# A nanobody against a DUF3365 protein from Leptospira

A protein surface that mixes aliphatic side chains with amides and hydroxyls poses a double problem. Its partner must cover the nonpolar groups closely, yet supply hydrogen bonds to any polar groups it shields from water. This site on a DUF3365 domain-containing protein from Leptospira, formed mainly by helices and loops, presented such a mixture to a 126-residue nanobody. All structures and binding effects described here came from prediction, and none from laboratory measurement.

Target sequence: MIRFLILSLVLFSLQCKGNISDSEKEKQAVSLIGEMQKELLTNLTESIQTKGIEASITHCSKISPELENKLSHSGWNIKRISQKNRNPHHFPDVRQLAVLKQWETVLQEGKKPEVFISKEGSSFLVMKPILLAPNCVVCHGNDTEIDSKVRSKILEIYPNDKAIGYKTGDLRGAFVAEFKE

Starting nanobody: QVQLVESGGGPVEAGGSLRLSCAASGRSFSQHDYAWFRQAPGKEREFLSVLLALPPKPSIADSVKGRFTMSRDPAKITVYLQMNGLKPEDTAVYYCAARDPFDVGDLDDEKDYDDWGQGTQVTVSS

Predicted starting complex, target first:
Amino acid sequence: MIRFLILSLVLFSLQCKGNISDSEKEKQAVSLIGEMQKELLTNLTESIQTKGIEASITHCSKISPELENKLSHSGWNIKRISQKNRNPHHFPDVRQLAVLKQWETVLQEGKKPEVFISKEGSSFLVMKPILLAPNCVVCHGNDTEIDSKVRSKILEIYPNDKAIGYKTGDLRGAFVAEFKE
Amino acid sequence: QVQLVESGGGPVEAGGSLRLSCAASGRSFSQHDYAWFRQAPGKEREFLSVLLALPPKPSIADSVKGRFTMSRDPAKITVYLQMNGLKPEDTAVYYCAARDPFDVGDLDDEKDYDDWGQGTQVTVSS
């Protein structure tokens, strides 16, 4: 009797983990995206405020993938994507690109793009749009907004960087959280 | 979220100077844009200056450009507004505010600021 009770508790625990409702998956995705955004901002702002933008490029290039790996656990994969990517691993797949294009249309209509949620087979996908904030033009803006030494340092680390020429309010990319059962 | 407390207000003669302080509390000091607003009696709240979380560029309203400067001290977790050449029309309650640096809203719109201090009174006598 005691052995069957222990097995039942273990089985219920495993089933509870593997059978998360869609509502709970949405809450978890929003929370993970929020944590990623906060951690990226904290690391970036503290580094830049202490040593300046140019000196921070190398440090932040290491922190970003480490954070994506740290937060990608328990069935979740978390990352940033962009059609004009800086990191070559951040280019969107076909589904993700379609969402980015839809959001560009929404922005052209003067509306705010909203979180995208999709369930396909065993995959639960959440995407949150990243719009370019005024803070971001120092690395993603035009030639007058990006210091030439900063641009050179970016190209040293990301020789094929595409993430420039943005204006405030432009679609920079997205946070992506995907759960696979 | 960040809690904000202004200080350093008070009476001052026209042509004088004051430095306002905004003490922030919370673990996310570096994760916010900080702004100064003021509200004169019977008037709407007026944007003065914003210091973005990612330097180098503060923005300052034309009405106070050349007279007011904004700065931060991360060691003291404090934001400052240095006010020089004060005029009677600068008499107002001065507010410190904080916003999410990922917001794309207008930097001079009070609706885009989530956290506010209680304000500090500045009175400039002629």
């Amino acid at each position: 009797m005691i052995r069957f009770l222990i097995l039942s508790l273990v089985l219920f625990s495993l089933q509870c983990k593997g059978n998360i409702s869609d509502s709970e998956k949405e809450k978890q995705a929003v929370s993970l995206i929020g944590e990623m955004q906060k951690e990226l901002l904290t690391n970036l702002t503290e580094s830049i405020q202490t040593k300046g933008i140019e000196a921070s490029i190398t440090h932040c290039s290491k922190i970003s993938p480490e954070l994506e790996n740290k937060l990608s656990h328990s069935g979740w994969n978390i990352k940033r994507i962009s059609q004009k990517n800086r990191n070559p691993h951040h280019f969107p797949d076909v589904r993700q690109l379609a969402v980015l294009k839809q959001w560009e249309t929404v922005l052209q209509e003067g509306k705010k793009p909203e979180v995208f949620i999709s369930k396909e087979g065993s995959s639960f996908l959440v995407m949150k749009p990243i719009l370019l904030a005024p803070n971001c033009v120092v690395c993603h803006g035009n030639d007058t907004e990006i210091d030439s030494k900063v641009r050179s340092k970016i190209l040293e680390i990301y020789p094929n960087d595409k993430a420039i020429g943005y204006k405030t309010g432009d679609l920079r990319g997205a946070f992506v959280a995907e759960f696979k059962e | 979220q960040v809690q904000l407390v202004e200080s350093g207000g008070g009476p001052v003669e026209a042509g004088g100077s004051l430095r306002l302080s905004c003490a922030a509390s919370g673990r996310s000091f570096s994760q916010h844009d900080y702004a100064w607003f003021r509200q004169a009696p019977g008037k709407e709240r007026e944007f003065l200056s914003v210091l973005l979380a990612l330097p180098p560029k503060p923005s300052i309203a034309d009405s106070v450009k050349g007279r007011f400067t904004m700065s931060r001290d991360p060691a003291k977790i404090t934001v400052y507004l240095q006010m020089n050449g004060l005029k009677p029309e600068d008499t107002a309650v001065y507010y410190c505010a904080a916003r999410d640096p990922f917001d794309v809203g207008d930097l001079d719109d009070e609706k885009d600021y989530d956290d506010w201090g209680q304000g500090t009174q500045v009175t400039v006598s002629s």

Residues are numbered sequentially along each chain, without an antibody numbering scheme. In the starting model, the binder's CDR1 lay along the target helix bearing L41, T42 and T45. CDR2 touched both that helix and target P134 and N135, while CDR3 reached Q37, L41, L131 and P134. Each variant was built on, and compared with, the best design so far, called the parent sequence.

## 1. L52N/L54K

The L52N/L54K variant was predicted to bind far less avidly than the parent sequence. In CDR2, L52 had rested on target P134 and N135. L54 had nestled against L44, T45, I48 and N135, with a backbone hydrogen bond to N135. The variant could not be placed reliably on the target. Putting an amide and a charge on largely nonpolar surfaces was plausibly costly, although the two effects could not be separated.

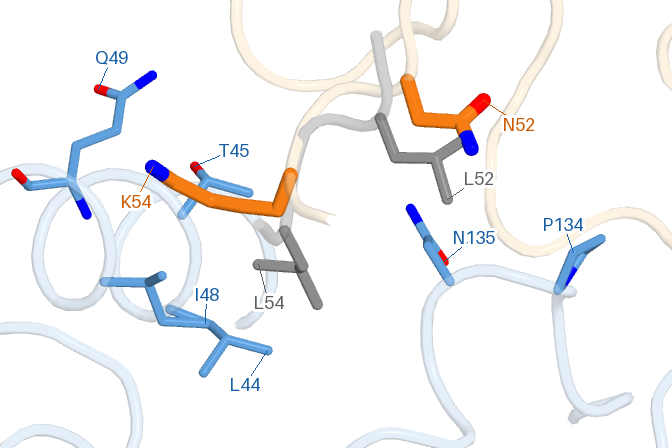
L52N and L54K are shown near target L44, T45, I48, P134 and N135, with old side chains gray, new ones orange and target residues blue. Each close-up shows one of several predicted models, with close polar atoms joined by dashes; the text goes by what most predictions agree on, which may be fewer bonds.

## 2. S30R/L54Y

The computed result for S30R/L54Y was much weaker binding. S30, in CDR1, had hydrogen-bonded to target E46 and, through the backbone, to T45. Arginine might in principle have paired with E46, but no dependable binding mode emerged. The simultaneous loss of L54 left the cause ambiguous.

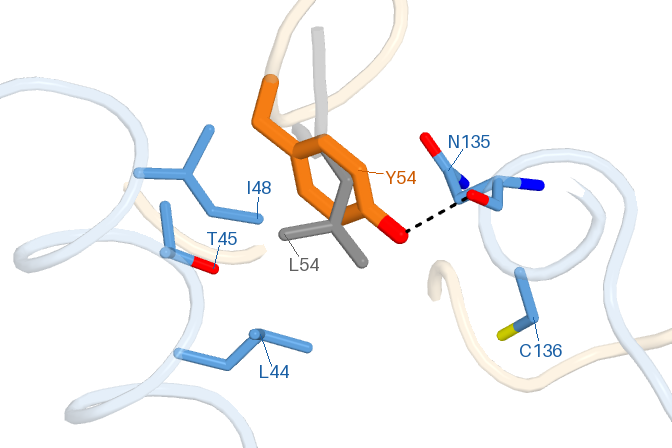
L54Y is shown with target L44, T45, I48, N135 and C136.

## 3. L54Y

Against the parent sequence, L54Y lost heavily on predicted affinity. This substitution alone was enough to leave the complex without a convincing geometry. Tyrosine's long, flat ring and hydroxyl probably fitted poorly where the branched leucine had met target L44 and I48.

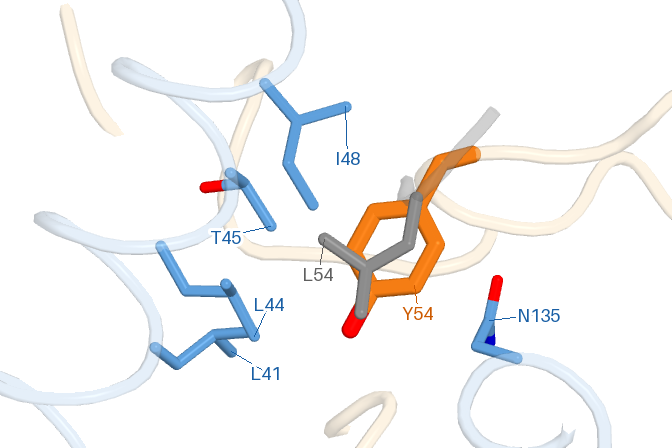
L54Y is shown with target L41, L44, T45, I48 and N135.

## 4. L54Q

In the model, L54Q engaged the target far less strongly than the parent sequence did. Again, no pose could be trusted. Glutamine is close to leucine in size, so excess bulk could not account for every loss here. Together, the lysine, tyrosine and glutamine variants suggested a need for a compact, wholly nonpolar side chain.

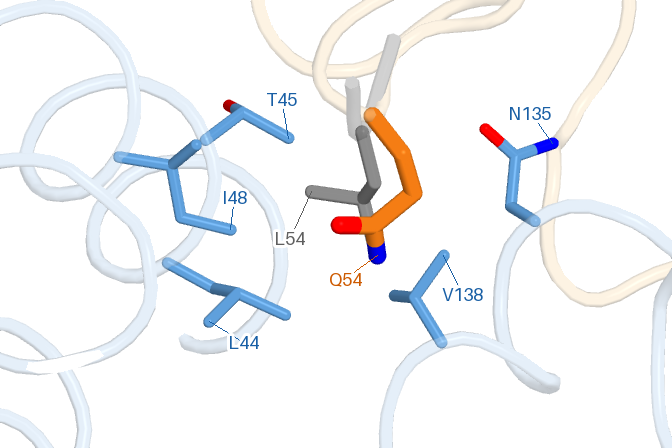
L54Q is shown with target L44, T45, I48, N135 and V138.

## 5. S30N

Taken alone, S30N was expected to bind about as tightly as the parent sequence. Position 30 exchanged its hydrogen bonds with target T45 and E46 for packing and a backbone hydrogen bond at Q49. The neighboring binder residue Q31 lost its hold on T42. Gains and losses apparently balanced, and the substitution was not kept.

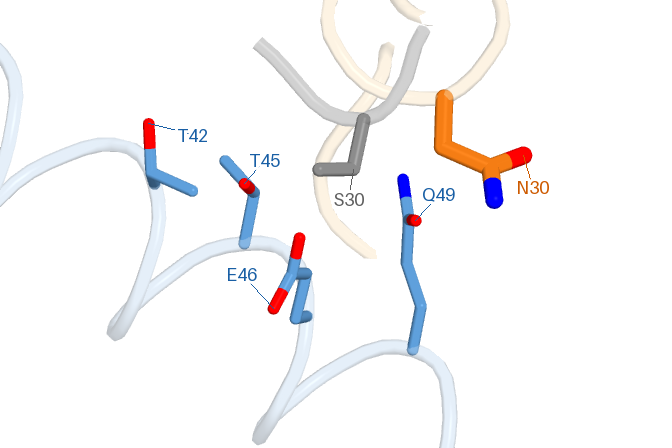
S30N is shown with target T42, T45, E46 and Q49.

## 6. L52R/P101L

The L52R/P101L variant was predicted to bind less avidly than the parent sequence. P101, in CDR3, had lain against target L41 and made a backbone hydrogen bond to N135. The variant's placement was too uncertain to assign new contacts. A charge beside target P134 or the loss of proline's rigidity could have been responsible.

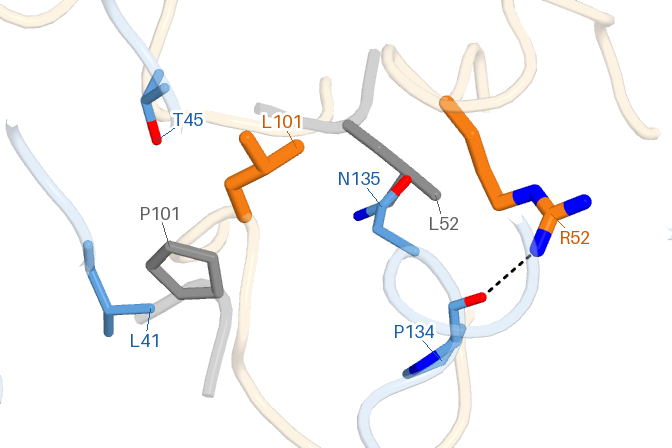
L52R and P101L are shown with target L41, T45, P134 and N135.

## 7. D33S/L52E/P101L

For D33S/L52E/P101L, the calculation gave much weaker binding. Binder D33, in CDR1, had hydrogen-bonded to target N135, which L52 and P101 also contacted. Three partners of one asparagine therefore changed together, and no reliable complex was found. Disruption around N135 was a reasonable explanation, but no single substitution could be blamed.

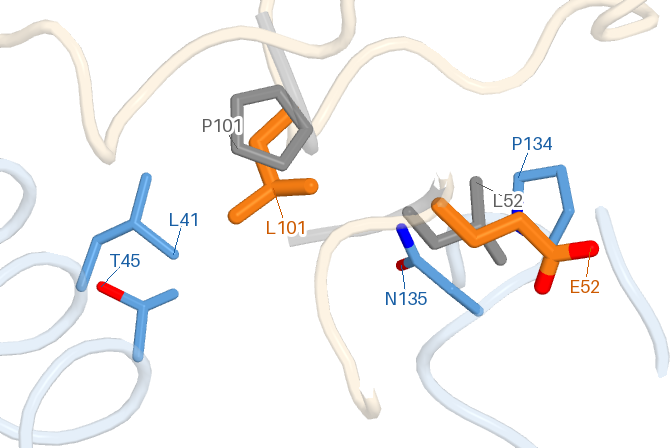
L52E and P101L are shown with target L41, T45, P134 and N135.

## 8. L52M

Against the parent sequence, L52M won by a wide margin on predicted affinity. Methionine touched the same target residues as leucine, P134 and N135, while binder Q31 lost its hydrogen bond to T42. These contacts did not explain the gain. Methionine preserves the nonpolar character that asparagine, arginine and glutamate lack, and its flexible, unbranched chain may have followed the proline ring more closely. This variant became the parent sequence.

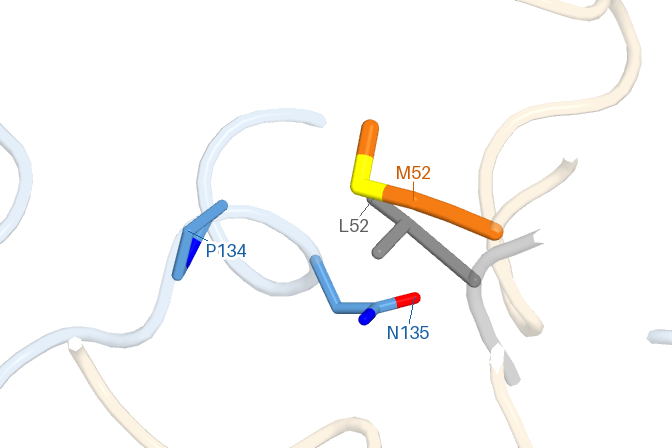
L52M is shown with target P134 and N135.

## 9. S28D/P55V/F102L

As modelled, S28D/P55V/F102L engaged the target more strongly than the parent sequence did. Position 28, in CDR1, made no persistent contact before or after. In CDR2, P55 had touched target N135 and V138, whereas valine kept only V138. In CDR3, F102 had by then settled against L41, T45, A133 and C136; the smaller leucine met Q37 and L41.

Elsewhere, binder P56 gained packing against target I48 and I53, and framework R72 reached Q49. A modest reseating of the loops may have extended the nonpolar contact, though no substitution could be credited individually. All three were carried forward.

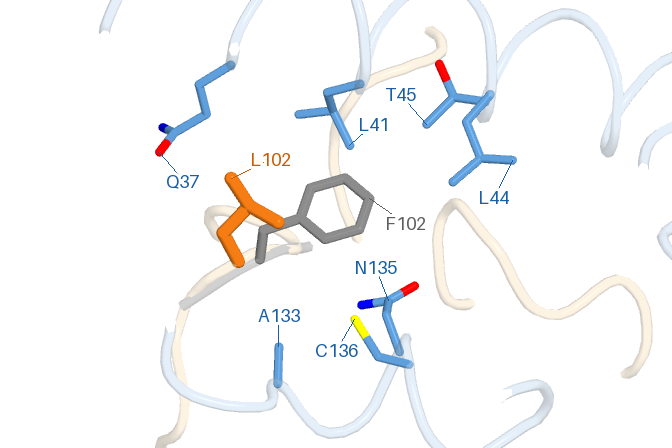
F102L is shown with target Q37, L41, L44, T45, A133, N135 and C136.

## 10. P101V

On its own, P101V was expected to bind less tightly than the parent sequence. Valine preserved the contact with target L41 and the backbone hydrogen bond to N135, and also packed against N135. Binder S30 gained a hydrogen bond to T45, while P56 lost I48. As perhaps with the leucine variants, removing proline's ring may have relaxed a useful restraint on CDR3.

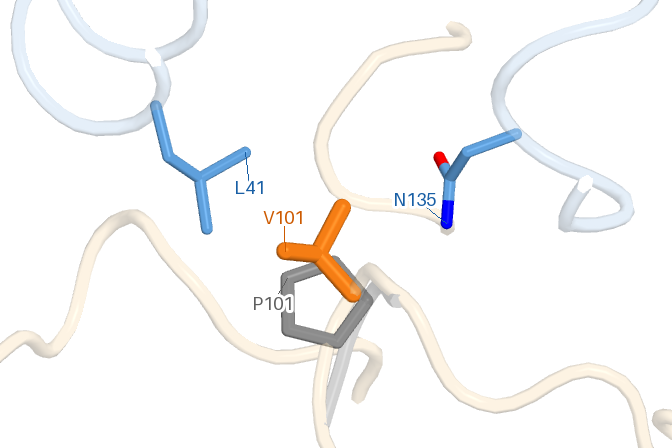
P101V is shown with target L41 and N135.

## 11. R99W/L107W

The R99W/L107W variant was predicted to bind far less avidly than the parent sequence. Both positions lay in CDR3. Residue 99 only grazed target P134 before and after, and residue 107 continued to rest on it. The unchanged contacts offered no explanation, although two bulky indoles might have crowded the loop.

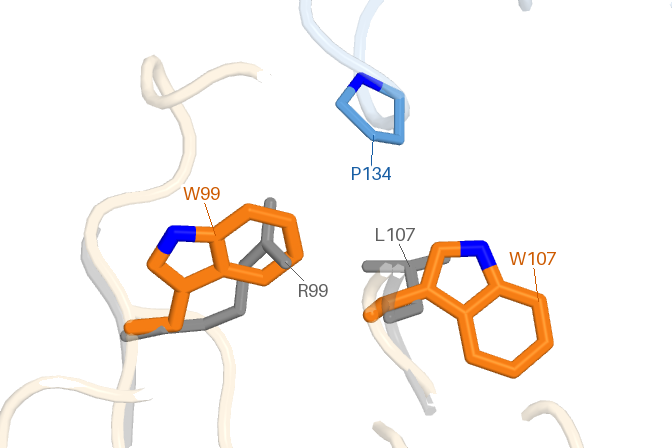
R99W and L107W are shown with target P134.

## 12. S30N/L107P

The computed result for S30N/L107P was tighter binding. In this parent, S30 already made a backbone hydrogen bond to target Q49; asparagine retained it and added packing against that residue. P107 met P134, as leucine had, and may have stiffened CDR3. The earlier neutrality of S30N hinted at a role for the proline, but that comparison involved a different parent. Both substitutions entered the parent sequence.

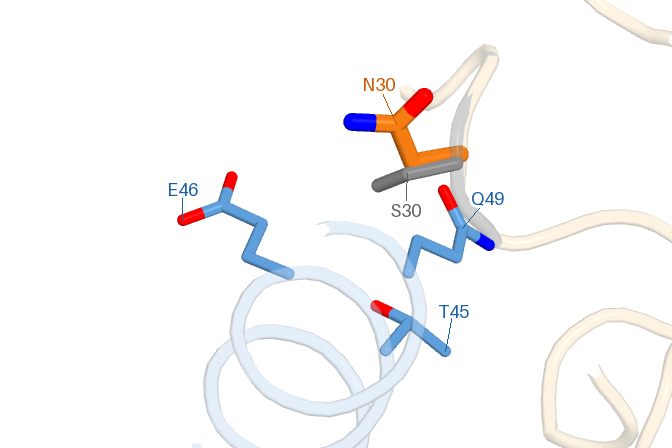
S30N is shown with target T45, E46 and Q49.

## 13. Q31Y

Against the parent sequence, Q31Y lost on predicted affinity. This CDR1 glutamine had lain across target L41, T42 and T45 and hydrogen-bonded to T45. Tyrosine still touched both threonines but gave up L41 and the hydrogen bond. A new salt bridge from binder D28 to target K38, and contact between binder L54 and L41, did not compensate. The slender amide probably suited this partly polar helix face better.

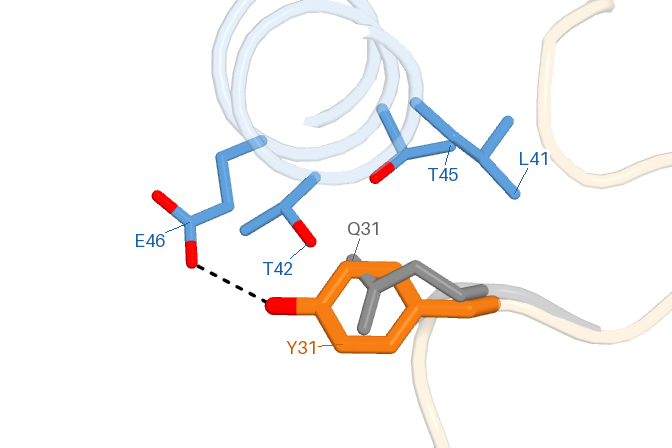
Q31Y is shown with target L41, T42, T45 and E46.

## 14. N30R

In the model, N30R engaged the target about as strongly as the parent sequence did. Arginine kept the backbone hydrogen bond to target Q49 and moved its packing to E46, without forming a salt bridge. Reliance on a backbone interaction could explain why serine, asparagine and arginine were all tolerated. N30 was retained.

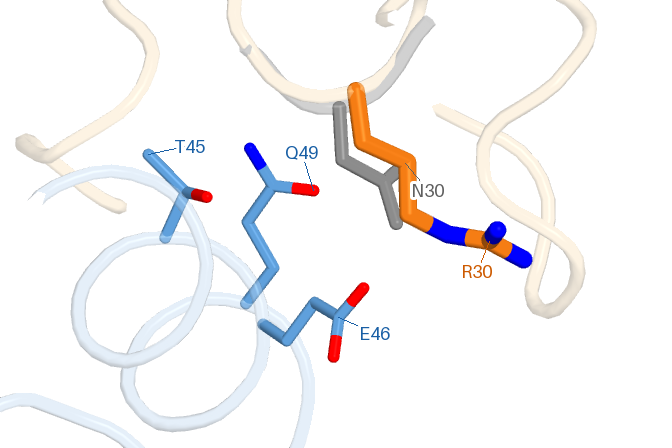
N30R is shown with target T45, E46 and Q49.

## 15. R99Y

Taken alone, R99Y was expected to bind less tightly than the parent sequence. The marginal contact with target P134 disappeared, while binder V104 gained one with G169. Such small changes scarcely accounted for the result. Since both variants with an aromatic residue here fared worse, arginine may have helped to organize CDR3.

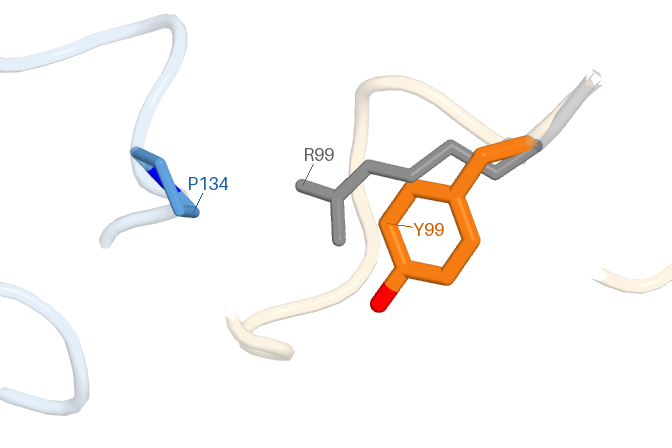
R99Y is shown with target P134.

## What the target asked of a binder

The best design was variant 12, which carried S28D/S30N/L52M/P55V/F102L/L107P. It was predicted to bind far better than the starting nanobody, with a confidently modelled interface.

Final nanobody: QVQLVESGGGPVEAGGSLRLSCAASGRDFNQHDYAWFRQAPGKEREFLSVLMALVPKPSIADSVKGRFTMSRDPAKITVYLQMNGLKPEDTAVYYCAARDPLDVGDPDDEKDYDDWGQGTQVTVSS

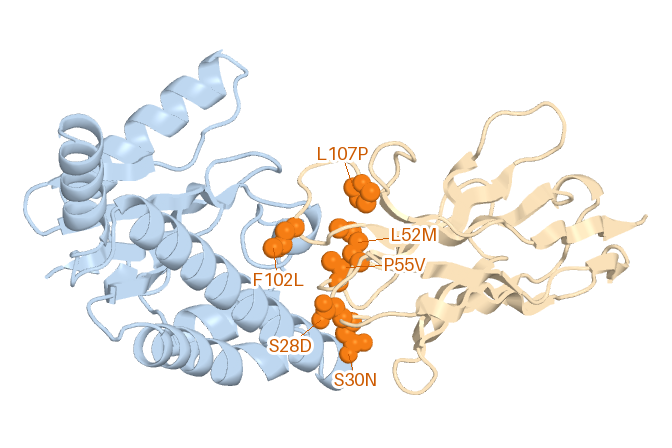
The whole final complex is shown with the target pale blue, the binder pale orange and side chains differing from the start as orange spheres.

The predictions favored a nonpolar CDR2, with leucine at 54 against target L44, T45 and I48, and methionine at 52 against P134 and N135. Binder V55, P56, L102, V104 and P107 extended this aliphatic cover, though their separate contributions were not established. Target N135 was the polar hub, hydrogen-bonded by binder D33 and through backbone bonds involving A53, L54 and P101. Glutamine at 31, proline at 101 and arginine at 99 were each preferred to the replacements tried, while position 30 accepted several polar side chains.

The predictions argued against polar or aromatic residues at binder position 54, aromatic rings at 31 and 99, and removal of the proline at 101. Polar or charged residues at 52 also appeared unfavorable, although they were tested only alongside other substitutions.